The target was a cyclophilin TM1367-like domain-containing protein from Hyphomicrobiales, and the sequence used may represent one domain of it.

Target sequence: MSTTVRITIGDTAIDAVCRDTPTARAVVEACPFTAEANVWGEEVFFSAPIDAGDEADQKQVVEPGEIAYWVQGGAIAIGFGPTPASTGDEIRLVAPTNIWADAVGDVRALKAAKAGDPVRVEAV

Starting antibody Fv: VH: QVQLVQSGAEVKKPGASVKVSCKASGYRVTYGYINWVRQAPGQGLEWMGNIKPKKGETNYNEKFKNRVTMTRDTSTSTVYMELSSLRSEDTAVYYCAREQLLYFAYWGQGTLVTVSS VL: DIVMTQSPDSLAVSLGERATINCKSSQSMGYLDGGLYPLTWYQQKPGQPPKLLIYWAKLQRSGVPDRFSGSGSGTDFTLTISSLQAEDVAVYYCQNYNEKSYTFGGGTKVEIK

The predicted pose of the binder on its target:
Amino acid sequence: MSTTVRITIGDTAIDAVCRDTPTARAVVEACPFTAEANVWGEEVFFSAPIDAGDEADQKQVVEPGEIAYWVQGGAIAIGFGPTPASTGDEIRLVAPTNIWADAVGDVRALKAAKAGDPVRVEAV
Amino acid sequence: QVQLVQSGAEVKKPGASVKVSCKASGYRVTYGYINWVRQAPGQGLEWMGNIKPKKGETNYNEKFKNRVTMTRDTSTSTVYMELSSLRSEDTAVYYCAREQLLYFAYWGQGTLVTVSS
Amino acid sequence: DIVMTQSPDSLAVSLGERATINCKSSQSMGYLDGGLYPLTWYQQKPGQPPKLLIYWAKLQRSGVPDRFSGSGSGTDFTLTISSLQAEDVAVYYCQNYNEKSYTFGGGTKVEIK
Repeated sequence: MSTTVRITIGDTAIDAVCRDTPTARAVVEACPFTAEANVWGEEVFFSAPIDAGDEADQKQVVEPGEIAYWVQGGAIAIGFGPTPASTGDEIRLVAPTNIWADAVGDVRALKAAKAGDPVRVEAV
Repeated sequence: QVQLVQSGAEVKKPGASVKVSCKASGYRVTYGYINWVRQAPGQGLEWMGNIKPKKGETNYNEKFKNRVTMTRDTSTSTVYMELSSLRSEDTAVYYCAREQLLYFAYWGQGTLVTVSS
Repeated sequence: DIVMTQSPDSLAVSLGERATINCKSSQSMGYLDGGLYPLTWYQQKPGQPPKLLIYWAKLQRSGVPDRFSGSGSGTDFTLTISSLQAEDVAVYYCQNYNEKSYTFGGGTKVEIK
């Protein structure tokens, strides 16, 4: 069974299908919660009120639609294009991250997000 | 909105202990670290340590490790910093701060602790 | 342990002029690939707690005036106030994060000349 989490950032909503990982379970347990968006190149990130550790299969360069959790920063990160850390068109996050969900639809919709936008995360 | 409200000023004698409280509102205190920072009169900021309230995990600056204890009461959304064996050099304003993204976005108002004989 | 050294200790700048504050770490702060550094700048006015200005060396907190900017890499970081205003008189602190610990610089007092 998979759980879907809805992430709303400003006026943009992204549904994310959870993977079977400790991070995904921690996110679902914390739902619903709110945060404030931060923007870093073509990436949106925000604090998540979860307590998860580093997973063995962390990634720093992600595929479009992979929803990440940055353990040390305590943040969910959604990359939708190049960041200041990227070489070329790669989506390179700030650090190796736990991938915990896969977005439904096109995460490039998050290009509309601005720093300070309200974030809401809820289980569907 | 996120707020951190600290306990009031205290006057202590050398050798005593002080316990400063920091009550959080506007978010679940069980998530993320609360940091403690002190500032002696006319001096800079000094990080003392932090606590992650959900499980009580702490990280202490080595300078204070043997004299500081950080605890929490999640039922009242409150964290505490206790400093023992006080000296006059411990006279300072003590701040709590909520850690986000490896920086301190929200700070308490500060608690003056005066240690005098 | 990392030592953070700020310079100058104090700085007097005419209104509307540029103020430049330097912060140097004793070790490389290349915590994250791609040159993103956990280096933070705070402003503190008398009797107030510190206020976050710049995080990750270069990112401006929402609501902070555009005249504040951060730059730098490796061990050398700079806070710039492009056009000093009267309300910018304060002490400025840099801060790093390394291995579950935080360290502040010694502070830089900014005054109007």

The site centered on strands bearing target Asn38, Trp40, Phe45, Ser47 and Trp70, with Gln72 in a nearby helix. VH CDR-H3 and the VL loops covered this region, and CDR-L1 extended to target Val94. CDR-H1 and CDR-H2 met the target loop containing Pro49, Ile50 and Asp51. Residues are numbered sequentially along each chain, not by an antibody numbering scheme.

All structures and outcomes came from computational prediction, and none was measured in a laboratory. Each variant was compared with the parent sequence, the best design at that point.

VL L36A, in CDR-L1, was predicted to bind more tightly than the starting design. The leucine had packed against target Trp40 and Val94, whereas alanine touched only Trp40. VL Trp56 gained contacts with both residues, although CDR-H3 lost packing on target Gly73 and Ala75. The smaller side chain may have let the VL tryptophan settle onto this hydrophobic surface. The mutation entered the parent sequence.

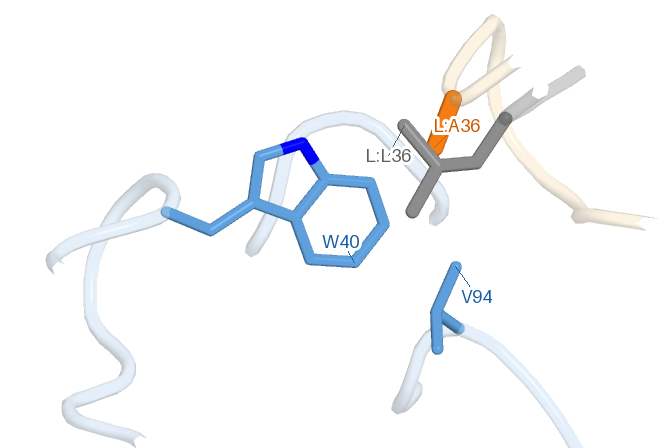
VL L36A is shown near target Trp40 and Val94, with the old side chain gray, the new one orange and target residues blue. Each close-up shows one of several predicted models, with close polar atoms joined by dashes; a bond that most other predictions lack is treated as absent in the text.

VH L102M, in CDR-H3, was predicted to be neutral. Methionine lay against target Trp70 and Gln72 just as leucine had, while VL Leu59 lost its contact with target Trp40. Either aliphatic side chain appeared able to cover this patch, and leucine was retained.

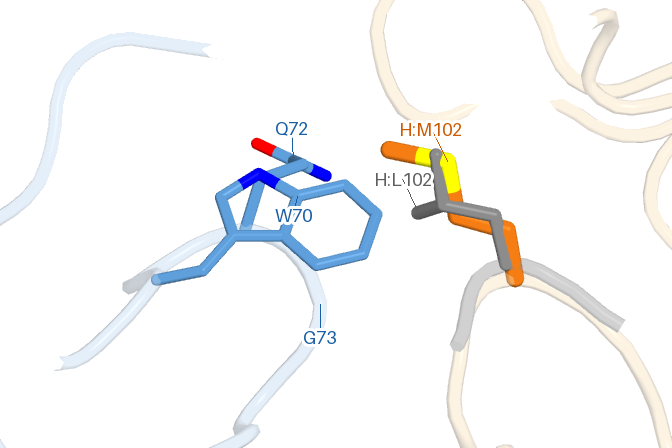
VH L102M is shown with target Trp70, Gln72 and Gly73.

For VH Y31F, in CDR-H1, predicted affinity was essentially unchanged. Tyrosine had rested on target Pro49, and phenylalanine reached both Pro49 and Ile50. The hydroxyl therefore seemed dispensable, but the extra contact brought no evident benefit and the mutation was not adopted.

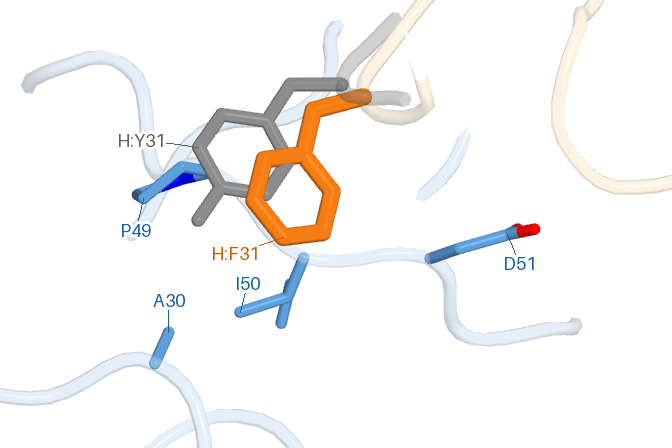
VH Y31F is shown with target Ala30, Pro49, Ile50 and Asp51.

VL Y31M, in CDR-L1, was predicted to be tolerated, with no gain. The tyrosine had packed on target Gln72, whereas methionine made no stable contact. The salt bridge from VL Asp33 to target Arg92 also disappeared. Neither interaction appeared decisive in this background, and the parent sequence stayed the same.

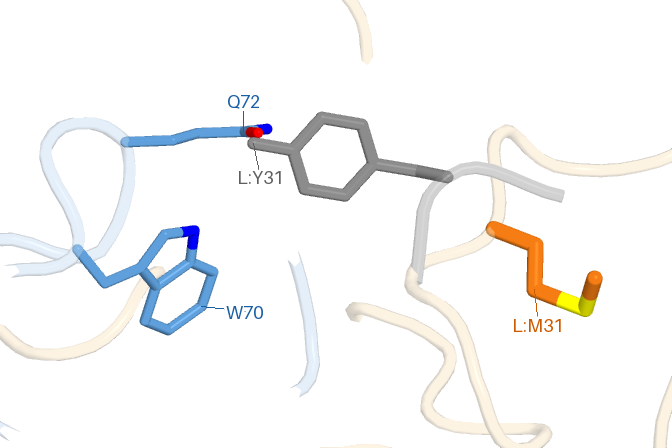
VL Y31M is shown with target Trp70 and Gln72.

VL G34M + A36L was predicted to be severely damaging and was discarded. VL Gly34 had only grazed target Trp40, Pro84 and Ala85, and VL Ala36 had packed on Trp40. The variant could not be placed reliably on the target, so its contacts were unknown. Two larger side chains may have crowded CDR-L1 against Trp40, but their effects could not be separated.

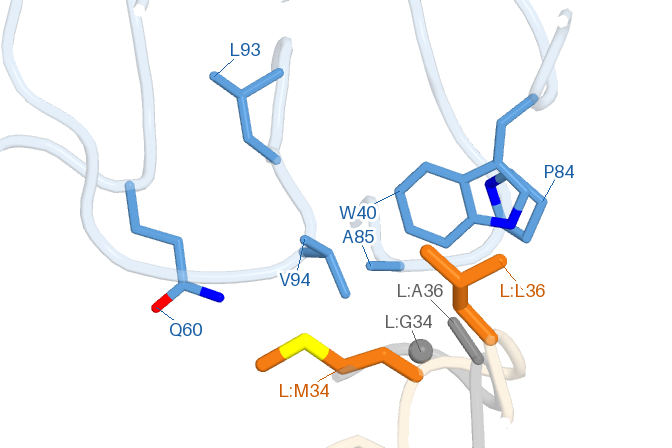
VL G34M + A36L is shown with target Trp40, Gln60, Pro84, Ala85, Leu93 and Val94.

VL L32S, also in CDR-L1, was predicted to bind about as well as the parent sequence and was not kept. Leucine had packed on target Trp70 and Val94, while serine only brushed Gln60 and Val94 through Pro96. VL Trp56 lost contacts with target Trp40 and Phe45, and VL Asp33 lost a backbone hydrogen bond to target Val94. In possible compensation, VL Tyr31 engaged target Trp70 and VH Lys55 formed a salt bridge with target Asp51.

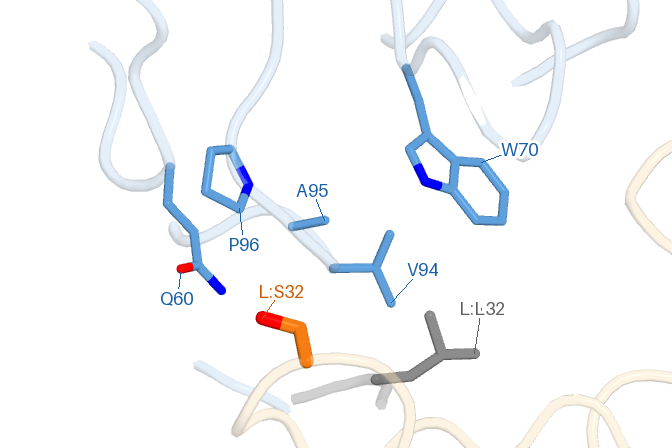
VL L32S is shown with target Gln60, Trp70, Val94, Ala95 and Pro96.

With VL A36E, predicted affinity was much lower. Alanine had sat against target Trp40, and the glutamate variant yielded no dependable binding geometry. A longer, charged side chain was probably hard to accommodate against the indole ring. Since alanine had also outperformed leucine, the position appeared to suit a small nonpolar residue, and alanine remained.

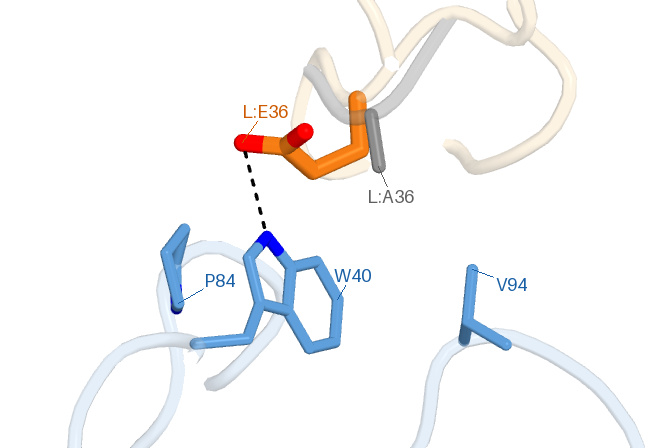
VL A36E is shown with target Trp40, Pro84 and Val94.

VL G30A, in CDR-L1, was predicted to be strongly beneficial. Neither glycine nor alanine made a lasting target contact, but the neighboring residues rearranged. VL Tyr31 gained packing and a hydrogen bond with target Trp70, while VL Leu32 left target Trp70 and Val94 and VL Asp33 lost its hydrogen bond to target Gln60. VH Arg28 also gained a hydrogen bond to the backbone of target Ala30. Alanine restricts the backbone more than glycine does, and it may have favored a loop shape that presented the tyrosine better. This variant became the parent sequence.

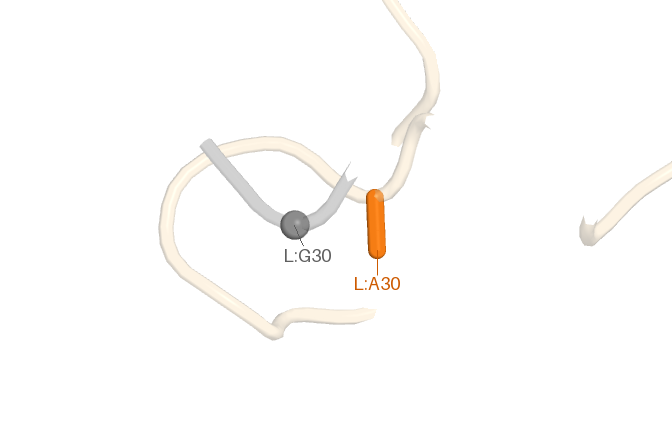
VL G30A is shown, with no target residue close enough to be drawn.

VL Y31I was predicted to bind far more weakly and was rejected. The tyrosine had by now been hydrogen bonding with target Trp70 and Gln72 and packing on both, as well as on Val94. Isoleucine, which is shorter and has neither ring nor hydroxyl, kept none of these contacts. VH contacts with target Ala30 and Ser47 were also lost. New interactions from VL Leu32 and Asp33 apparently could not make up the difference.

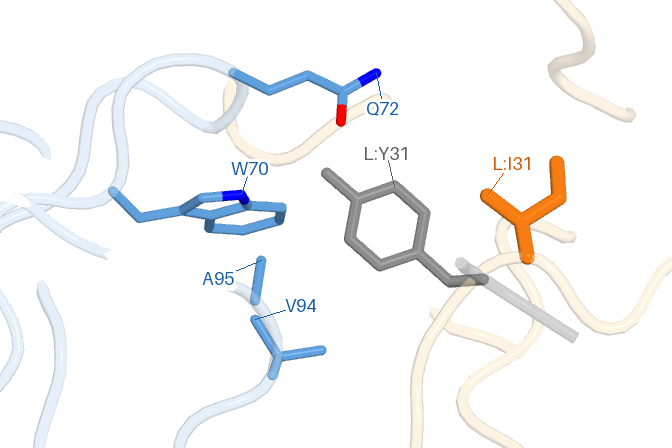
VL Y31I is shown with target Trp70, Gln72, Val94 and Ala95.

VH Y31F, tested in the VL Ala30 background, was predicted to be neutral. Both rings packed along target Pro49, Ile50 and Asp51, again suggesting that the ring mattered more than its hydroxyl. Tyrosine was retained.

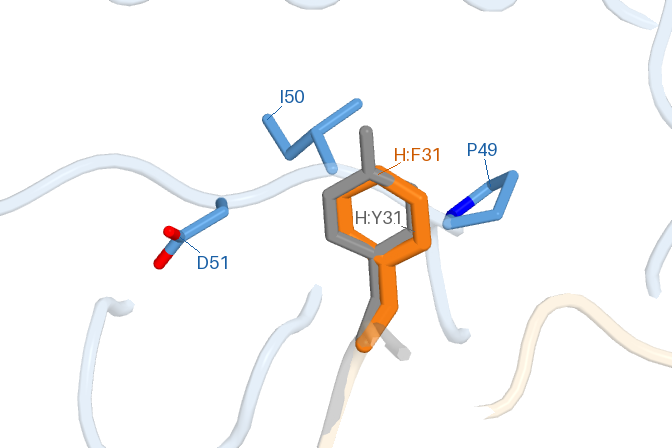
VH Y31F is shown with target Pro49, Ile50 and Asp51.

VH K52Y + K55R, in CDR-H2, was predicted to be advantageous. VH Lys52 had formed a salt bridge with target Asp51, and VH Lys55 had made no consistent contact. In the variant, the tyrosine packed against Asp51 and the arginine took over the salt bridge. VH Arg28 added a hydrogen bond to the backbone of target Pro32. The pair may have helped by preserving charge complementarity while adding packing, though neither mutation was tested alone. Both were carried forward.

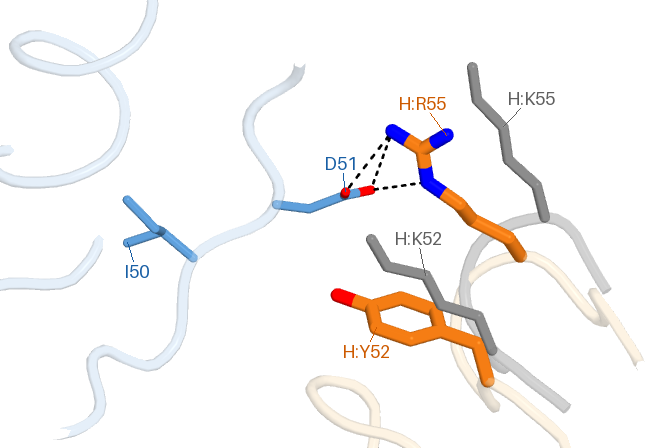
VH K52Y + K55R is shown with target Ile50 and Asp51.

VH R28Q + L101G was predicted to be highly deleterious and was dropped. In CDR-H1, VH Arg28 had hydrogen bonded to the backbone of target Ala30 and Pro32 and packed on Pro49. In CDR-H3, VH Leu101 had packed on target Phe45. No trustworthy complex emerged for the variant. Glutamine lacks the reach and charge of arginine, and glycine removes a hydrophobic side chain while loosening the loop, so either or both could have been responsible.

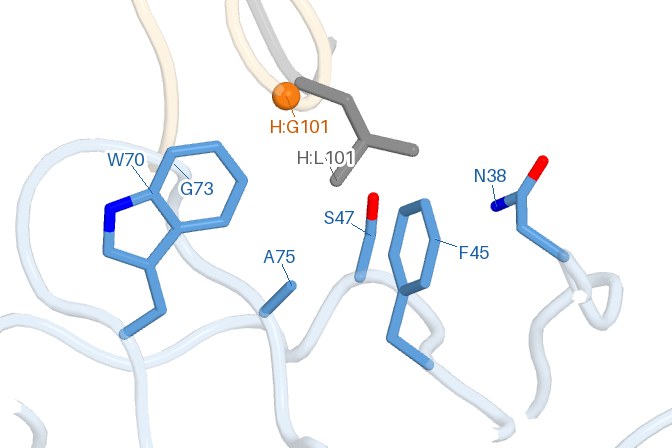
VH L101G is shown with target Asn38, Phe45, Ser47, Trp70, Gly73 and Ala75.

VH Y31F, combined with the altered CDR-H2, left predicted affinity about the same. Phenylalanine reproduced the packing of tyrosine on target Pro49, Ile50 and Asp51, so the nearby mutations had evidently created no need for the hydroxyl. The parent sequence was unchanged.

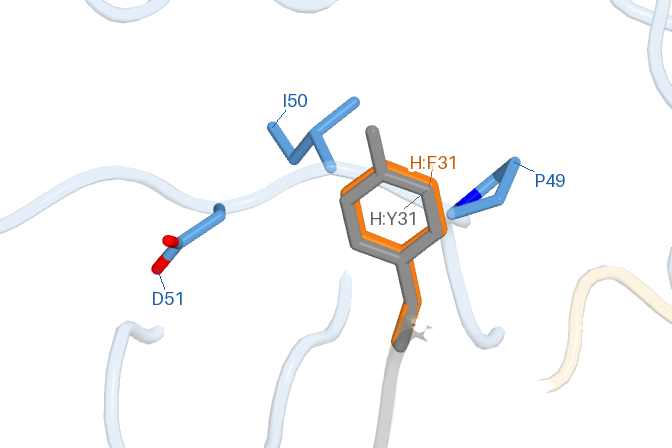
VH Y31F is shown beside target Pro49, Ile50 and Asp51.

VH Y31Q was predicted to bind much worse and was not adopted. Glutamine kept the contact with target Pro49 but lost Ile50 and Asp51, and VH Arg28 lost its hydrogen bonds to the target backbone. VH Tyr52 gained a hydrogen bond and VH Lys54 a salt bridge, both with target Asp51, without rescuing the variant. Given the tolerance for phenylalanine, a broad aromatic face seemed to be what this target loop required.

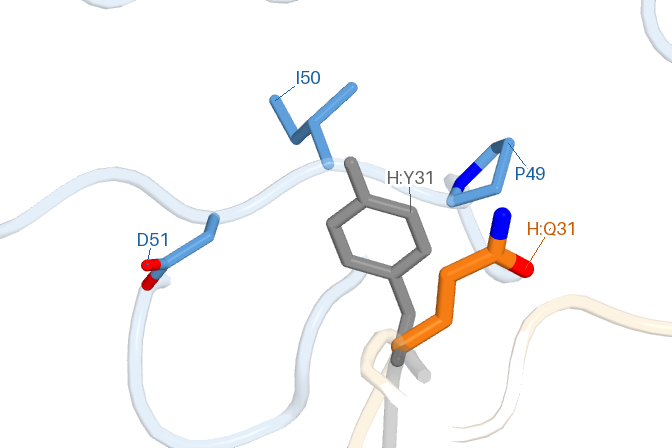
VH Y31Q is shown with target Pro49, Ile50 and Asp51.

For VL L32Y + K58D, predicted affinity was higher. VL Leu32 had touched only target Ala95, whereas tyrosine spread across Gln60, Ala95 and Pro96. VL Asp33 regained its hydrogen bond to target Gln60 and its salt bridge to Arg92, and VH Leu102 packed on target Gln72. VL position 58, in CDR-L2, made no stable contact as lysine or aspartate. The wider ring contact offered a plausible explanation, but a longer-range effect of the charge reversal could not be excluded. Both mutations joined the parent sequence.

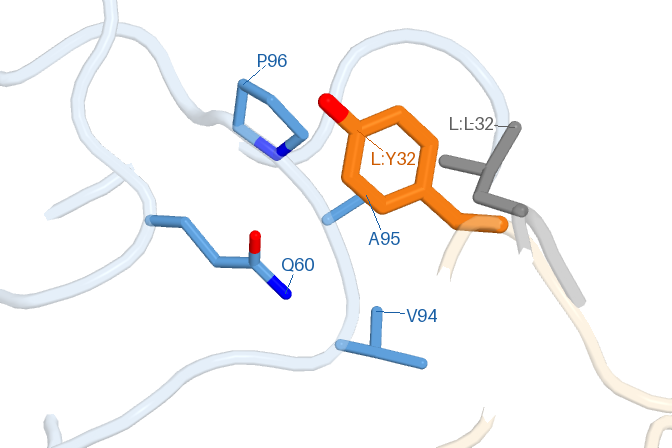
VL L32Y is shown with target Gln60, Val94, Ala95 and Pro96.

VL Y31M, made in this parent sequence, was predicted to bind more weakly. Methionine still packed on target Trp70 but lost both hydrogen bonds and the packing on Gln72 and Val94. VH Leu102 also left target Gln72, although VL Tyr32 gained a hydrogen bond to it and VL Trp56 reached target Trp40 and Phase-adjacent Phe45. The same mutation had been tolerated before VL G30A, probably because the tyrosine then had fewer interactions to lose. Tyrosine was kept.

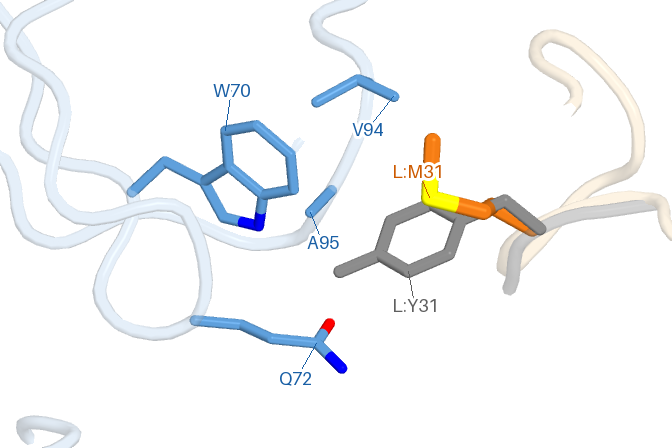
VL Y31M is shown with target Trp70, Gln72, Val94 and Ala95.

VL D33T + A36L was predicted to be strongly damaging and was set aside. Threonine preserved the hydrogen bond to target Gln60 but could not replace the salt bridge to Arg92. Leucine added contact with target Val94 to that with Trp40, while VL Tyr55 lost packing on target Asn38 and VH Arg28 lost its hydrogen bond to target Pro32. The result agreed with the earlier preference for alanine at VL position 36, although the lost charge may also have contributed.

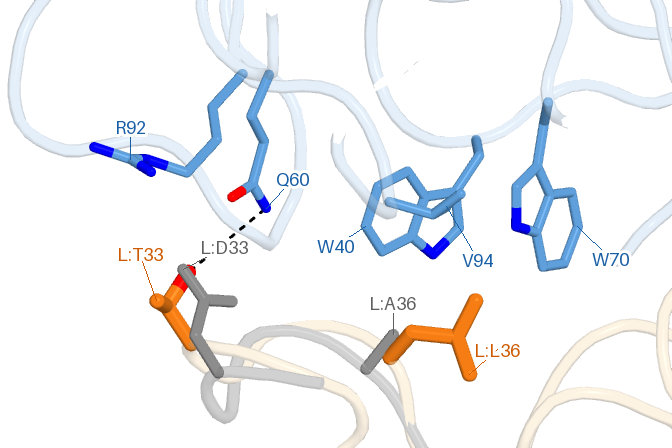
VL D33T + A36L is shown with target Trp40, Gln60, Trp70, Arg92 and Val94.

The best design overall carried VH K52Y + K55R and VL G30A + L32Y + L36A + K58D. It was predicted to bind far better than the starting design, and its interface was modelled with confidence.

Final sequence: VH: QVQLVQSGAEVKKPGASVKVSCKASGYRVTYGYINWVRQAPGQGLEWMGNIYPKRGETNYNEKFKNRVTMTRDTSTSTVYMELSSLRSEDTAVYYCAREQLLYFAYWGQGTLVTVSS VL: DIVMTQSPDSLAVSLGERATINCKSSQSMAYYDGGAYPLTWYQQKPGQPPKLLIYWADLQRSGVPDRFSGSGSGTDFTLTISSLQAEDVAVYYCQNYNEKSYTFGGGTKVEIK

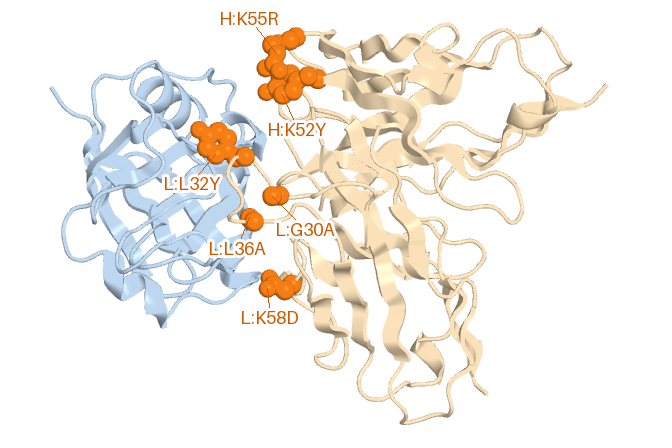
The whole final complex is shown with the target pale blue, the binder pale orange and side chains that differ from the start as orange spheres.

On the VL side, the predictions favored a CDR-L1 with alanine at position 30, presumably to shape the loop, and tyrosine at 31 to pack and hydrogen bond with target Trp70 and Gln72. A small nonpolar residue suited VL position 36, against target Trp40. With less direct support, they favored VL Tyr32 over target Ala95 and Pro96, introduced together with VL Asp58, and an acidic VL residue 33 facing target Arg92.

On the VH side, they favored an aromatic ring at position 31 along target Pro49 to Asp51, and the pairing of VH Tyr52 and Arg55 at target Asp51. Leucine or methionine served at VH position 102 over target Trp70. VH Arg28 on the target backbone and VH Leu101 on target Phe45 were supported only as a pair. VH Gln100 and VL Tyr55, Trp56, Leu59 and Tyr97 completed the interface but were never varied.

The predictions disfavored larger or charged residues at VL position 36, aliphatic replacements for VL Tyr31 once it had engaged target Trp70, and glutamine in place of the ring at VH position 31.